Editing a nanobody against an FMN-binding negative transcriptional regulator

Target, the FMN-binding negative transcriptional regulator: MYTPPHFAVTDRSRLLHLIAAHPLASLVQSTKAGLSANVIPLYWVDDGSELGVLRGHVARKNPLWQEADSAILALFQAGNGYVSPSFYPSKASDPRVVPTWNYALVQIKGALRAMDDTAEVRAIVSHMTAQHEAGRERPWHIDEAPADFMQKMLAAIVGIEIKIEQISGKFKLSQNQSAENQAGIAAQLAAPWARGIIDANQ

Starting nanobody binder, numbered sequentially along its chain: EVQLVESGGRLVRTGGSLRLSCAASGSLFGFKHMGWFRQAPGKEREVVALILILEGRTWHADFVKGRFTISRDNAKNTVYLQMNSLKPEDTAVYYCAAQSFPTGKNYWGQGTQVTVSS

Predicted complex (target, then binder):
């Protein structure tokens, strides 16, 4: 991933927070038939290795898990936004401005393995359910479903694990602009929302 | 479901300082925008300060510029409003609000009362 130095993010905590907030990854796999893409929720685990692992699950009929140790590219994207040259107050005195896009991205390279043990699959589903239910007043738990139904559902899925070999971030967020221009961008991107949310509450 | 919980509102004297907190139930990176709003008795709700979460960039209304500062702590999933040089006109209920990134859904906190006595 091409990353100019002032957009590069190497702080592990910031990268992992982005993954946790935007867990729905675009997963690219190199297969014998060429590149293949899937959209899969993943979560990070500190397994004691240098970079940890990502875990998730797929339908058993999805061929993703069948190619052992396949090379994986996982992309976690947080936000995008078009930045018009009209958002820059400095344009009035210096018209040397062009449009761009703001975005934040975490890229992971790693190797995929299947986790097809029933206890492992249940643990993955349990963890993901707990993670996404945690903010609710009455979190749903997998024990609320009938045991025989849950057993059939778990048999229809396969767990996956990605051993992380490389992790990198690119946060292109206008941080290279002057304080004046960054304030102008903030006003233009957020002011319509602020007006709209007040009006809707009336 | 996202929850926003404000705290820190209380009675302070004119010229005093106060820090409001807005704790989110999940990562701040799940939001596109967050902000502080206020509503005084008999007045319409108005925007005080905004933050673009991914950009880390802030905006402040002219009537609070130089006195109030919005900030955040991503590790604690919390947004702050530092309020300095407080005036009786700043007396209001202060609300935290956020816009969810994927859906654009909006969330409000319950509000916290700030009272500035002369």
């Amino acid at each position: 991933m091409y990353t100019p130095p002032h957009f590069a993010v190497t702080d592990r905590s910031r990268l992992l927070h982005l993954i946790a907030a935007h867990p729905l990854a675009s997963l690219v796999q190199s297969t014998k038939a060429g590149l293949s893409a899937n959209v899969i929720p993943l979560y990070w685990v500190d397994d004691g290795s240098e970079l940890g692992v990502l875990r998730g699950h797929v339908a058993r009929k999805n061929p993703l898990w069948q190619e052992a140790d396949s090379a994986i590219l996982a992309l976690f994207q947080a936000g995008n936004g078009y930045v018009s040259p009209s958002f820059y107050p400095s344009k009035a005195s210096d018209p040397r401005v062009v449009p761009t896009w703001n975005y934040a991205l975490v890229q992971i390279k790693g190797a995929l393995r299947a986790m097809d043990d029933t206890a492992e699959v249940r643990a993955i589903v349990s963890h993901m359910t707990a993670q996404h239910e945690a903010g609710r007043e009455r979190p749903w738990h997998i024990d609320e479903a009938p045991a025989d139904f849950m057993q059939k559902m778990l048999a229809a899925i396969v767990g996956i694990e990605i051993k992380i070999e490389q992790i990198s971030g690119k946060f292109k967020l206008s941080q290279n602009q002057s304080a004046e221009n960054q304030a102008g961008i903030a006003a233009q991107l957020a002011a319509p929302w602020a007006r709209g949310i007040i009006d809707a509450n009336q | 479901e996202v929850q926003l919980v404000e705290s820190g509102g209380r009675l302070v004297r004119t010229g005093g300082s106060l820090r409001l907190s807005c704790a989110a139930s999940g990562s701040l990176f799940g939001f596109k925008h967050m902000g502080w709003f206020r509503q005084a008795p008999g007045k319409e709700r108005e925007v005080v300060a905004l933050i673009l979460i991914l950009e880390g960039r802030t905006w402040h209304a002219d009537f609070v510029k130089g006195r109030f500062t919005i900030s955040r702590d991503n590790a604690k999933n919390t947004v702050y409003l530092q309020m300095n040089s407080l005036k009786p006109e700043d007396t209001a209920v202060y609300y935290c609000a956020a816009q969810s990134f994927p859906t654009g859904k909006n969330y409000w906190g319950q509000g916290t009362q700030v009272t500035v006595s002369s």

All structures and effects on binding described here were computed, and none was measured in an experiment.

1. The first mutant carried Q99Y in the binder's CDR3, where glutamine had rested against target W193. For this binder, Q99Y was predicted to hinder binding. The mutant could not be placed on the target with confidence, so its contacts were unknown, though a tyrosine ring may have been too bulky beside the tryptophan. The starting design remained the parent, the best design so far and the basis for further edits.

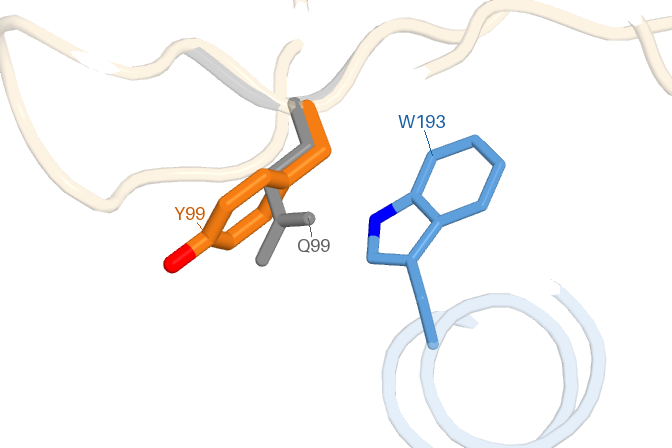
Q99Y near target W193, overlaid on the parent's pose, with the old side chain in gray, the new one in orange and the target in blue. The close-ups each come from a single predicted structure, whose polar contacts are dashed; some don't hold up in repeat predictions, and the text doesn't count them.

2. W59Y in CDR2 was paired with N106Y in CDR3. Binder W59 had touched target A187, while binder N106 had hydrogen-bonded to target W193 and lain against I197. The variant's predicted grip on the target was looser than before. No reliable binding geometry emerged, and the cost of a smaller ring at one position could not be separated from that of added bulk at the other.

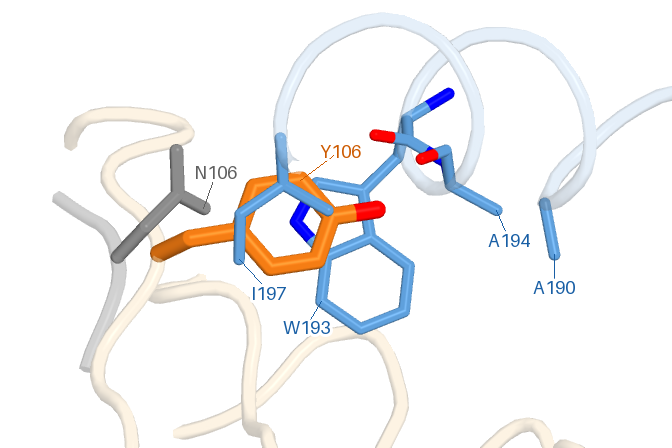
N106Y, overlaid on the parent's pose, beside target A190, W193, A194 and I197.

3. G35D put an acidic side chain on a CDR1 glycine that had only grazed target W193. Within the binder, the change decreased the predicted affinity, and the modelled placement was uncertain. Glycine fits where other residues cannot, so the aspartate may have lacked room or left a charge poorly solvated.

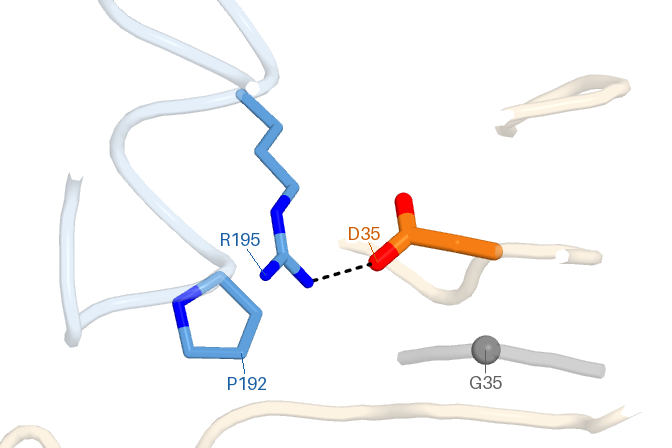
G35D shown with target P192 and R195.

4. F101R and N106Q both altered CDR3. The phenylalanine had contacted target H22, A78 and G79, and the asparagine target W193 and I197. Introduced into this binder, the pair was a predicted setback for binding. There was no trustworthy pose to inspect. Exchanging an aromatic ring for a charge was a plausible cause, but neither edit was tested alone.

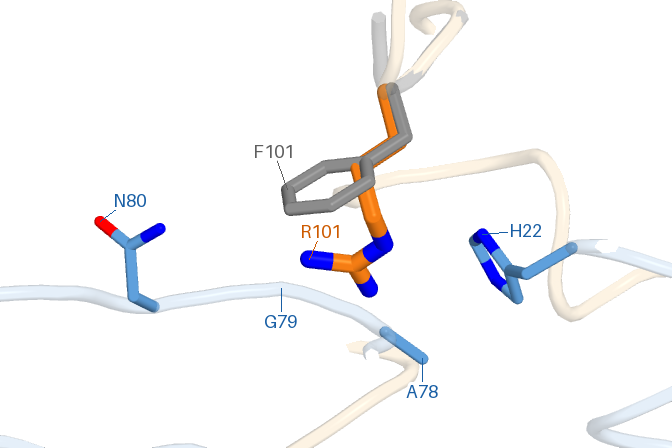
F101R, superposed on the parent's pose, with target H22, A78, G79 and N80.

5. The next mutant combined F29Y in CDR1 with L52K in CDR2. Binder F29 had leaned on target H17 and made a backbone hydrogen bond to H22, while binder L52 had sat against target A186 and L189. I'd call this pair a predicted loser for binding the target. Its position on the target was unresolved. Both edits added polarity, and lysine seemed poorly suited to a nonpolar patch, although either could have been responsible.

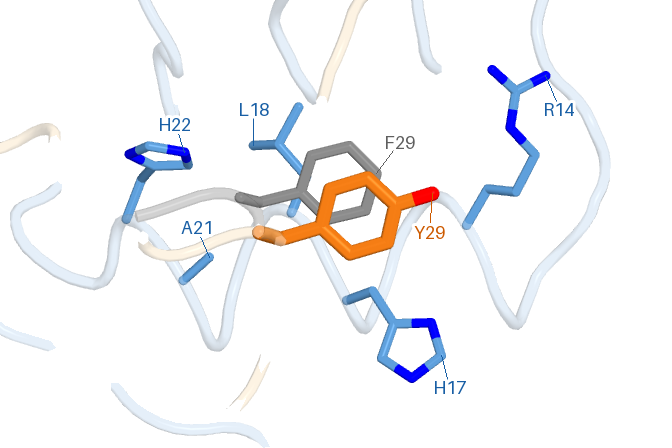
F29Y among target R14, H17, L18, A21 and H22.

6. L54Y and R57K were made together in CDR2. The leucine had touched target A78 and L173, and the arginine had both packed against and hydrogen-bonded to target Q182. For this binder, the two edits were expected to hinder binding. With no dependable model of the complex, it was unclear whether the larger ring or the shorter basic side chain mattered more.

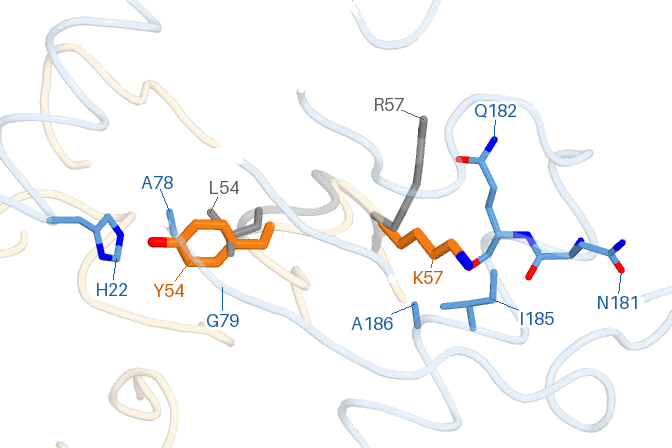
L54Y and R57K, overlaid on the parent's pose, near target A78, G79, Q182 and I185.

7. A98I and N106W enlarged two CDR3 residues. The alanine had made glancing contact with target W193, to which the asparagine had hydrogen-bonded while touching target I197. The variant's computed grip was looser than the parent's, and it found no convincing pose. As with Q99Y, crowding around target W193 was a possible explanation.

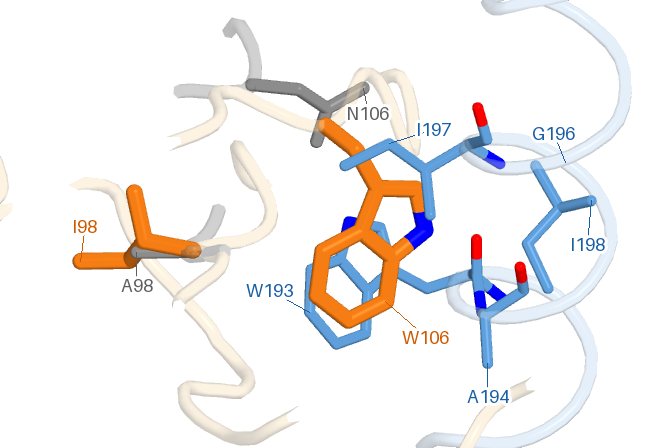
N106W and A98I, superposed on the parent's pose, with target W193, A194, I197 and I198.

8. R57L replaced the CDR2 arginine that had lain along target Q182 and hydrogen-bonded to it. Within the binder, this change greatly increased the predicted affinity. Leucine gave up the hydrogen bond but kept its packing against Q182 and reached target I185, suggesting that this helical surface suited a compact hydrophobic side chain better than a long, charged one. Elsewhere, binder W59 gained contact with target A186, binder E1 formed a backbone-to-backbone hydrogen bond with target G135, and binder F101 lost target A78 and G79. The R57L mutant became the parent.

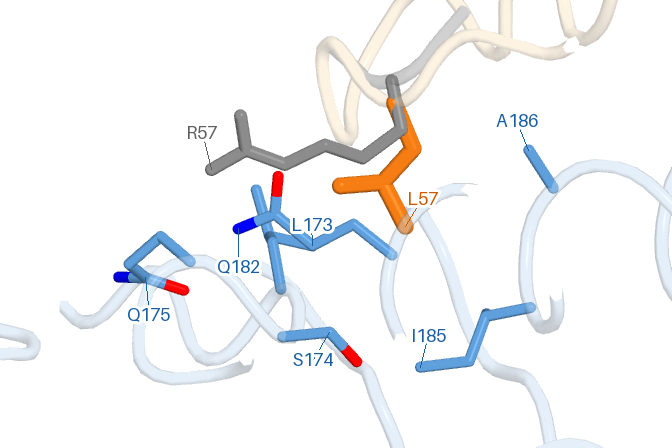
R57L with target L173, Q182, I185 and A186.

9. H33Q in CDR1 came with T58W in CDR2. The histidine had rested on target A190 and W193, whereas the threonine had only brushed target Q182, A183 and A186. Introduced into the new parent, the pair was a roughly neutral change for predicted binding. Glutamine kept the histidine's contacts, and tryptophan stayed as peripheral as threonine, so its extra surface apparently went unused. Neither edit was kept.

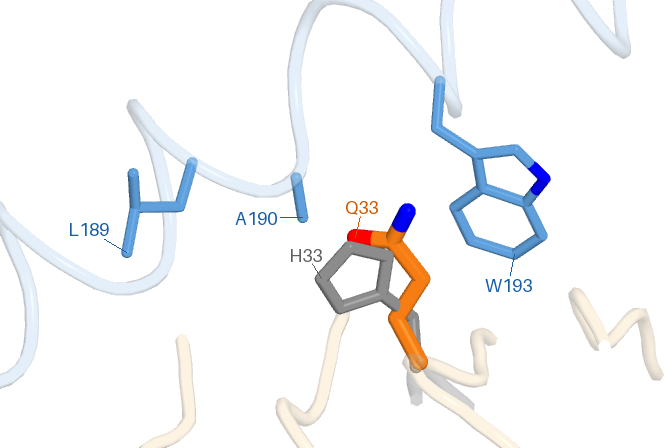
H33Q beside target L189, A190 and W193.

10. H33P put proline in place of the same histidine, next to target A190 and W193. I'd call H33P about neutral for predicted binding. Proline retained W193 but lost A190. Binder F29, L54 and E55 picked up target A21, G79 and N102, respectively, while binder E1, L54 and F101 lost their links to target G135, A104 and H22. These shifts may have offset one another, and the parent was unchanged.

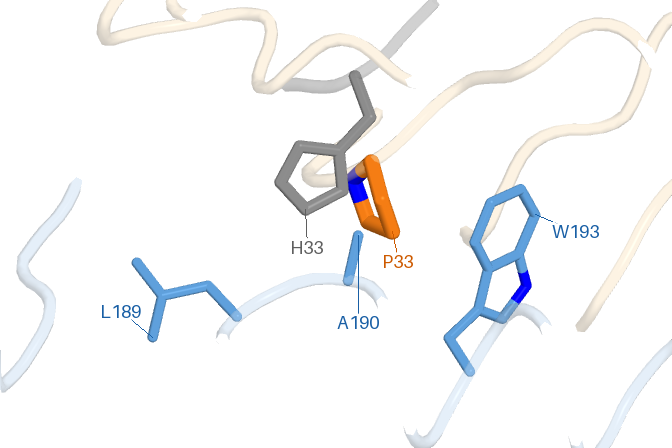
H33P beside target L189, A190 and W193.

11. W59F was combined with N106Q. Binder W59 had covered target A186 and A187, and binder N106 had touched target I197 and hydrogen-bonded to W193. For this binder, the pair was predicted to be essentially binding-neutral. Phenylalanine held only A187, and glutamine packed against W193 and I197 without the hydrogen bond. Among other shifts, binder R45 gained a hydrogen bond to the backbone of target I197, which may have compensated. The bond from binder N106 thus appeared dispensable in this setting, but the edits were not carried forward.

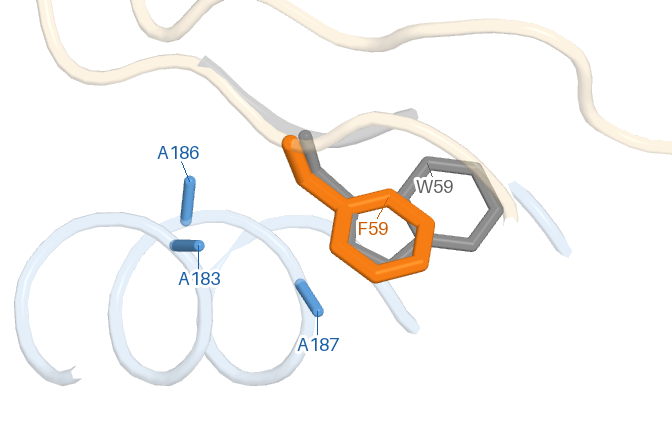
W59F near target A183, A186 and A187.

12. N106I changed only the asparagine that had engaged target W193 and I197. The variant's modelled grip on the target was looser than before. Isoleucine packed against both residues with no hydrogen bond, and binder V47 gained target I198. Because glutamine had also lost that bond in a neutral mutant, its absence was an incomplete explanation. The site may have preferred a polar amide to a nonpolar side chain branched near the backbone.

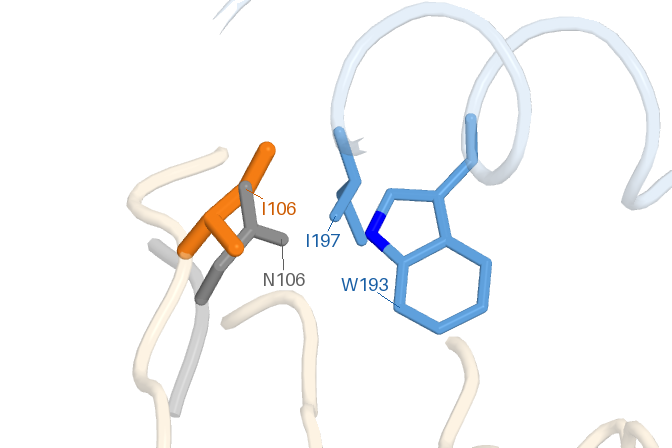
N106I with target W193 and I197.

13. F31M in CDR1 was paired with L57I in CDR2. Binder F31 had made no persistent target contact, while binder L57 had lain against target Q182 and I185. Within the binder, these changes increased the predicted affinity. Isoleucine kept both contacts and added target A186, methionine made no lasting contact, and binder E1 lost its backbone bond to target G135. A closer fit at position 57 was plausible, but an indirect effect of M31 on CDR1 could not be excluded. Both edits passed into the new parent.

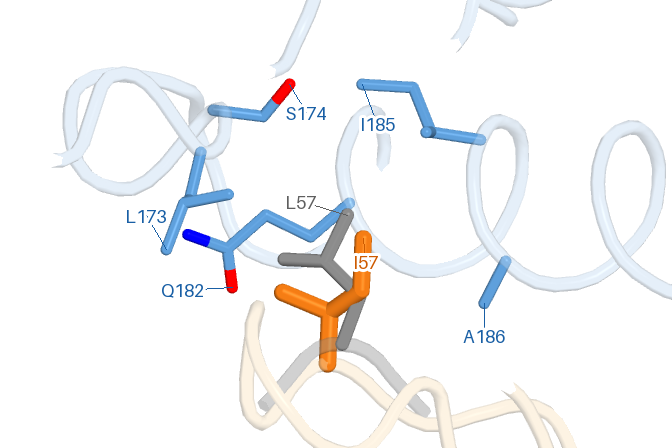
L57I with target L173, Q182, I185 and A186.

14. L52V shortened the CDR2 leucine that had nestled against target A186 and L189. Introduced into this binder, it was a setback for predicted binding. Valine touched the same residues, while binder H33 gained target L189 and binder E55 hydrogen-bonded to target N102. The contacts alone did not explain the loss, though the smaller side chain may have filled the space less completely.

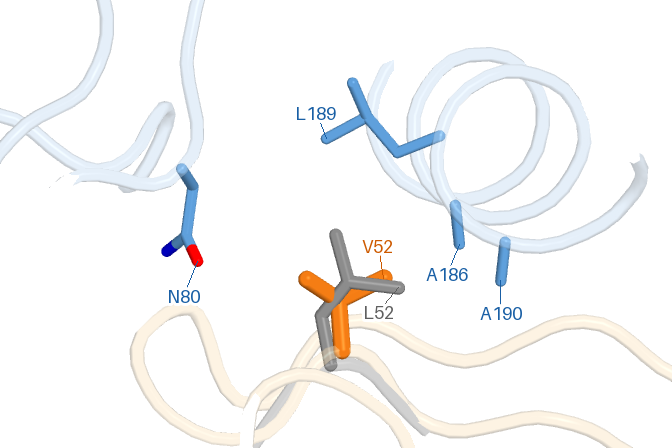
L52V near target N80, A186, L189 and A190.

15. H33P was tried on the current parent, in which the histidine still met target A190 and W193. I'd call it approximately neutral for computed binding. Proline kept both contacts this time. Binder F29 gained target L18 and A21, binder M31 reached target G79, and binder L54 lost target A78. Position 33 seemed not to depend on the histidine ring, but proline offered no clear advantage and was not kept.

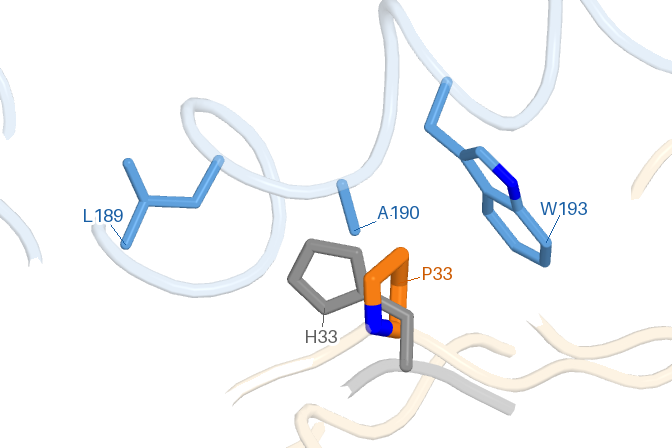
H33P shown with target L189, A190 and W193.

16. H33P and L52V were then combined, altering the histidine on target A190 and W193 and the leucine on target A186 and L189. For this binder, the combination was predicted to hinder binding. Valine kept the leucine's partners, proline held only W193, and binder F29 gained target A21 but lost its backbone bond to H22. Given the single mutants, L52V was the likelier cause, and proline did not rescue it.

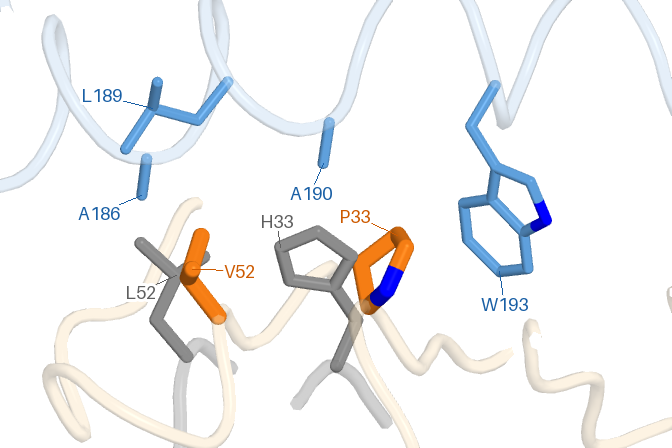
L52V and H33P with target A186, L189, A190 and W193.

17. L52V was next paired with I57L. Binder L52 had contacted target A186 and L189, and binder I57 target Q182, I185 and A186. The variant's predicted grip was looser than the parent's. Both new residues kept those partners, and binder E55 gained packing and a hydrogen bond with target N102. The result again fitted a cost for shortening position 52. Since leucine at 57 also reached target A186 here, that contact was not unique to isoleucine.

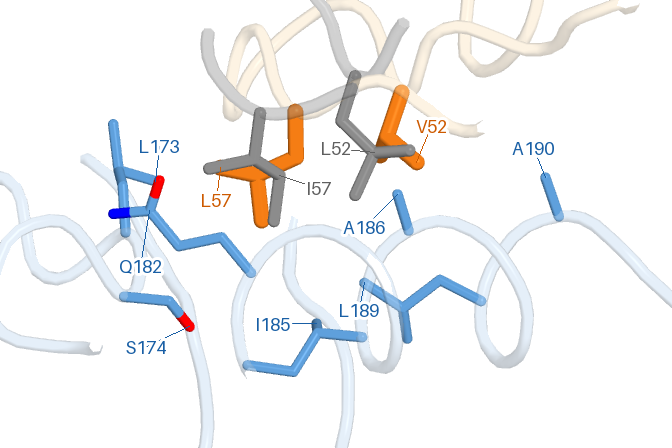
I57L and L52V near target Q182, I185, A186 and L189.

18. H33P was joined by I53L in CDR2. The histidine had packed against target A190 and W193, while the isoleucine had no consistent target contact. Within the binder, the changes decreased the computed affinity. Proline kept both partners, leucine stayed off the interface, and binder F29 added packing against target A21 and H22, so the contacts left the decline unexplained. As H33P alone had been neutral, I53L may have disturbed the loop's shape, either by itself or together with proline.

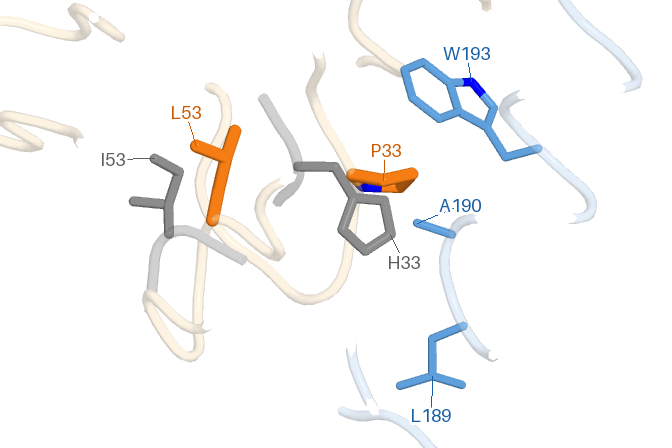
H33P and I53L with target L189, A190 and W193.

The best design overall was mutant 13, which differed from the start by F31M and R57I. It had a confidently modelled interface and was predicted to bind far better than the starting nanobody.

Final sequence: EVQLVESGGRLVRTGGSLRLSCAASGSLFGMKHMGWFRQAPGKEREVVALILILEGITWHADFVKGRFTISRDNAKNTVYLQMNSLKPEDTAVYYCAAQSFPTGKNYWGQGTQVTVSS

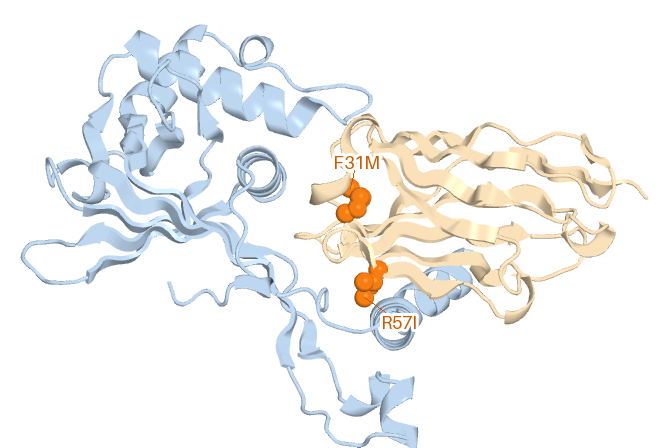
The whole final complex, with the target in pale blue, the binder in pale orange and the side chains changed by F31M and R57I as orange spheres.

The predictions favored a binder that laid mostly hydrophobic side chains along the target's helical surface from Q182 to I198. Binder H33, F37, L50, A97, Q99 and N106 surrounded target W193, and binder F37, N106 and W108 covered target I197. In CDR2, L52, I57 and W59 converged on target A186, while binder F29, L54 and F101 extended the interface to target H17, H22, A78, G79 and L173.

The clearest predicted preferences in the binder were for leucine or isoleucine over arginine at 57, and for leucine over valine at 52. Position 106 did better with asparagine than isoleucine, and accepted glutamine when paired with phenylalanine at 59. Position 33 was permissive, and methionine at 31 belonged to the best design without being tested alone. The models argued against adding bulk or charge near target W193, as at binder positions 99 and 35, and against assuming that extra contacts or hydrogen bonds would by themselves mean tighter binding.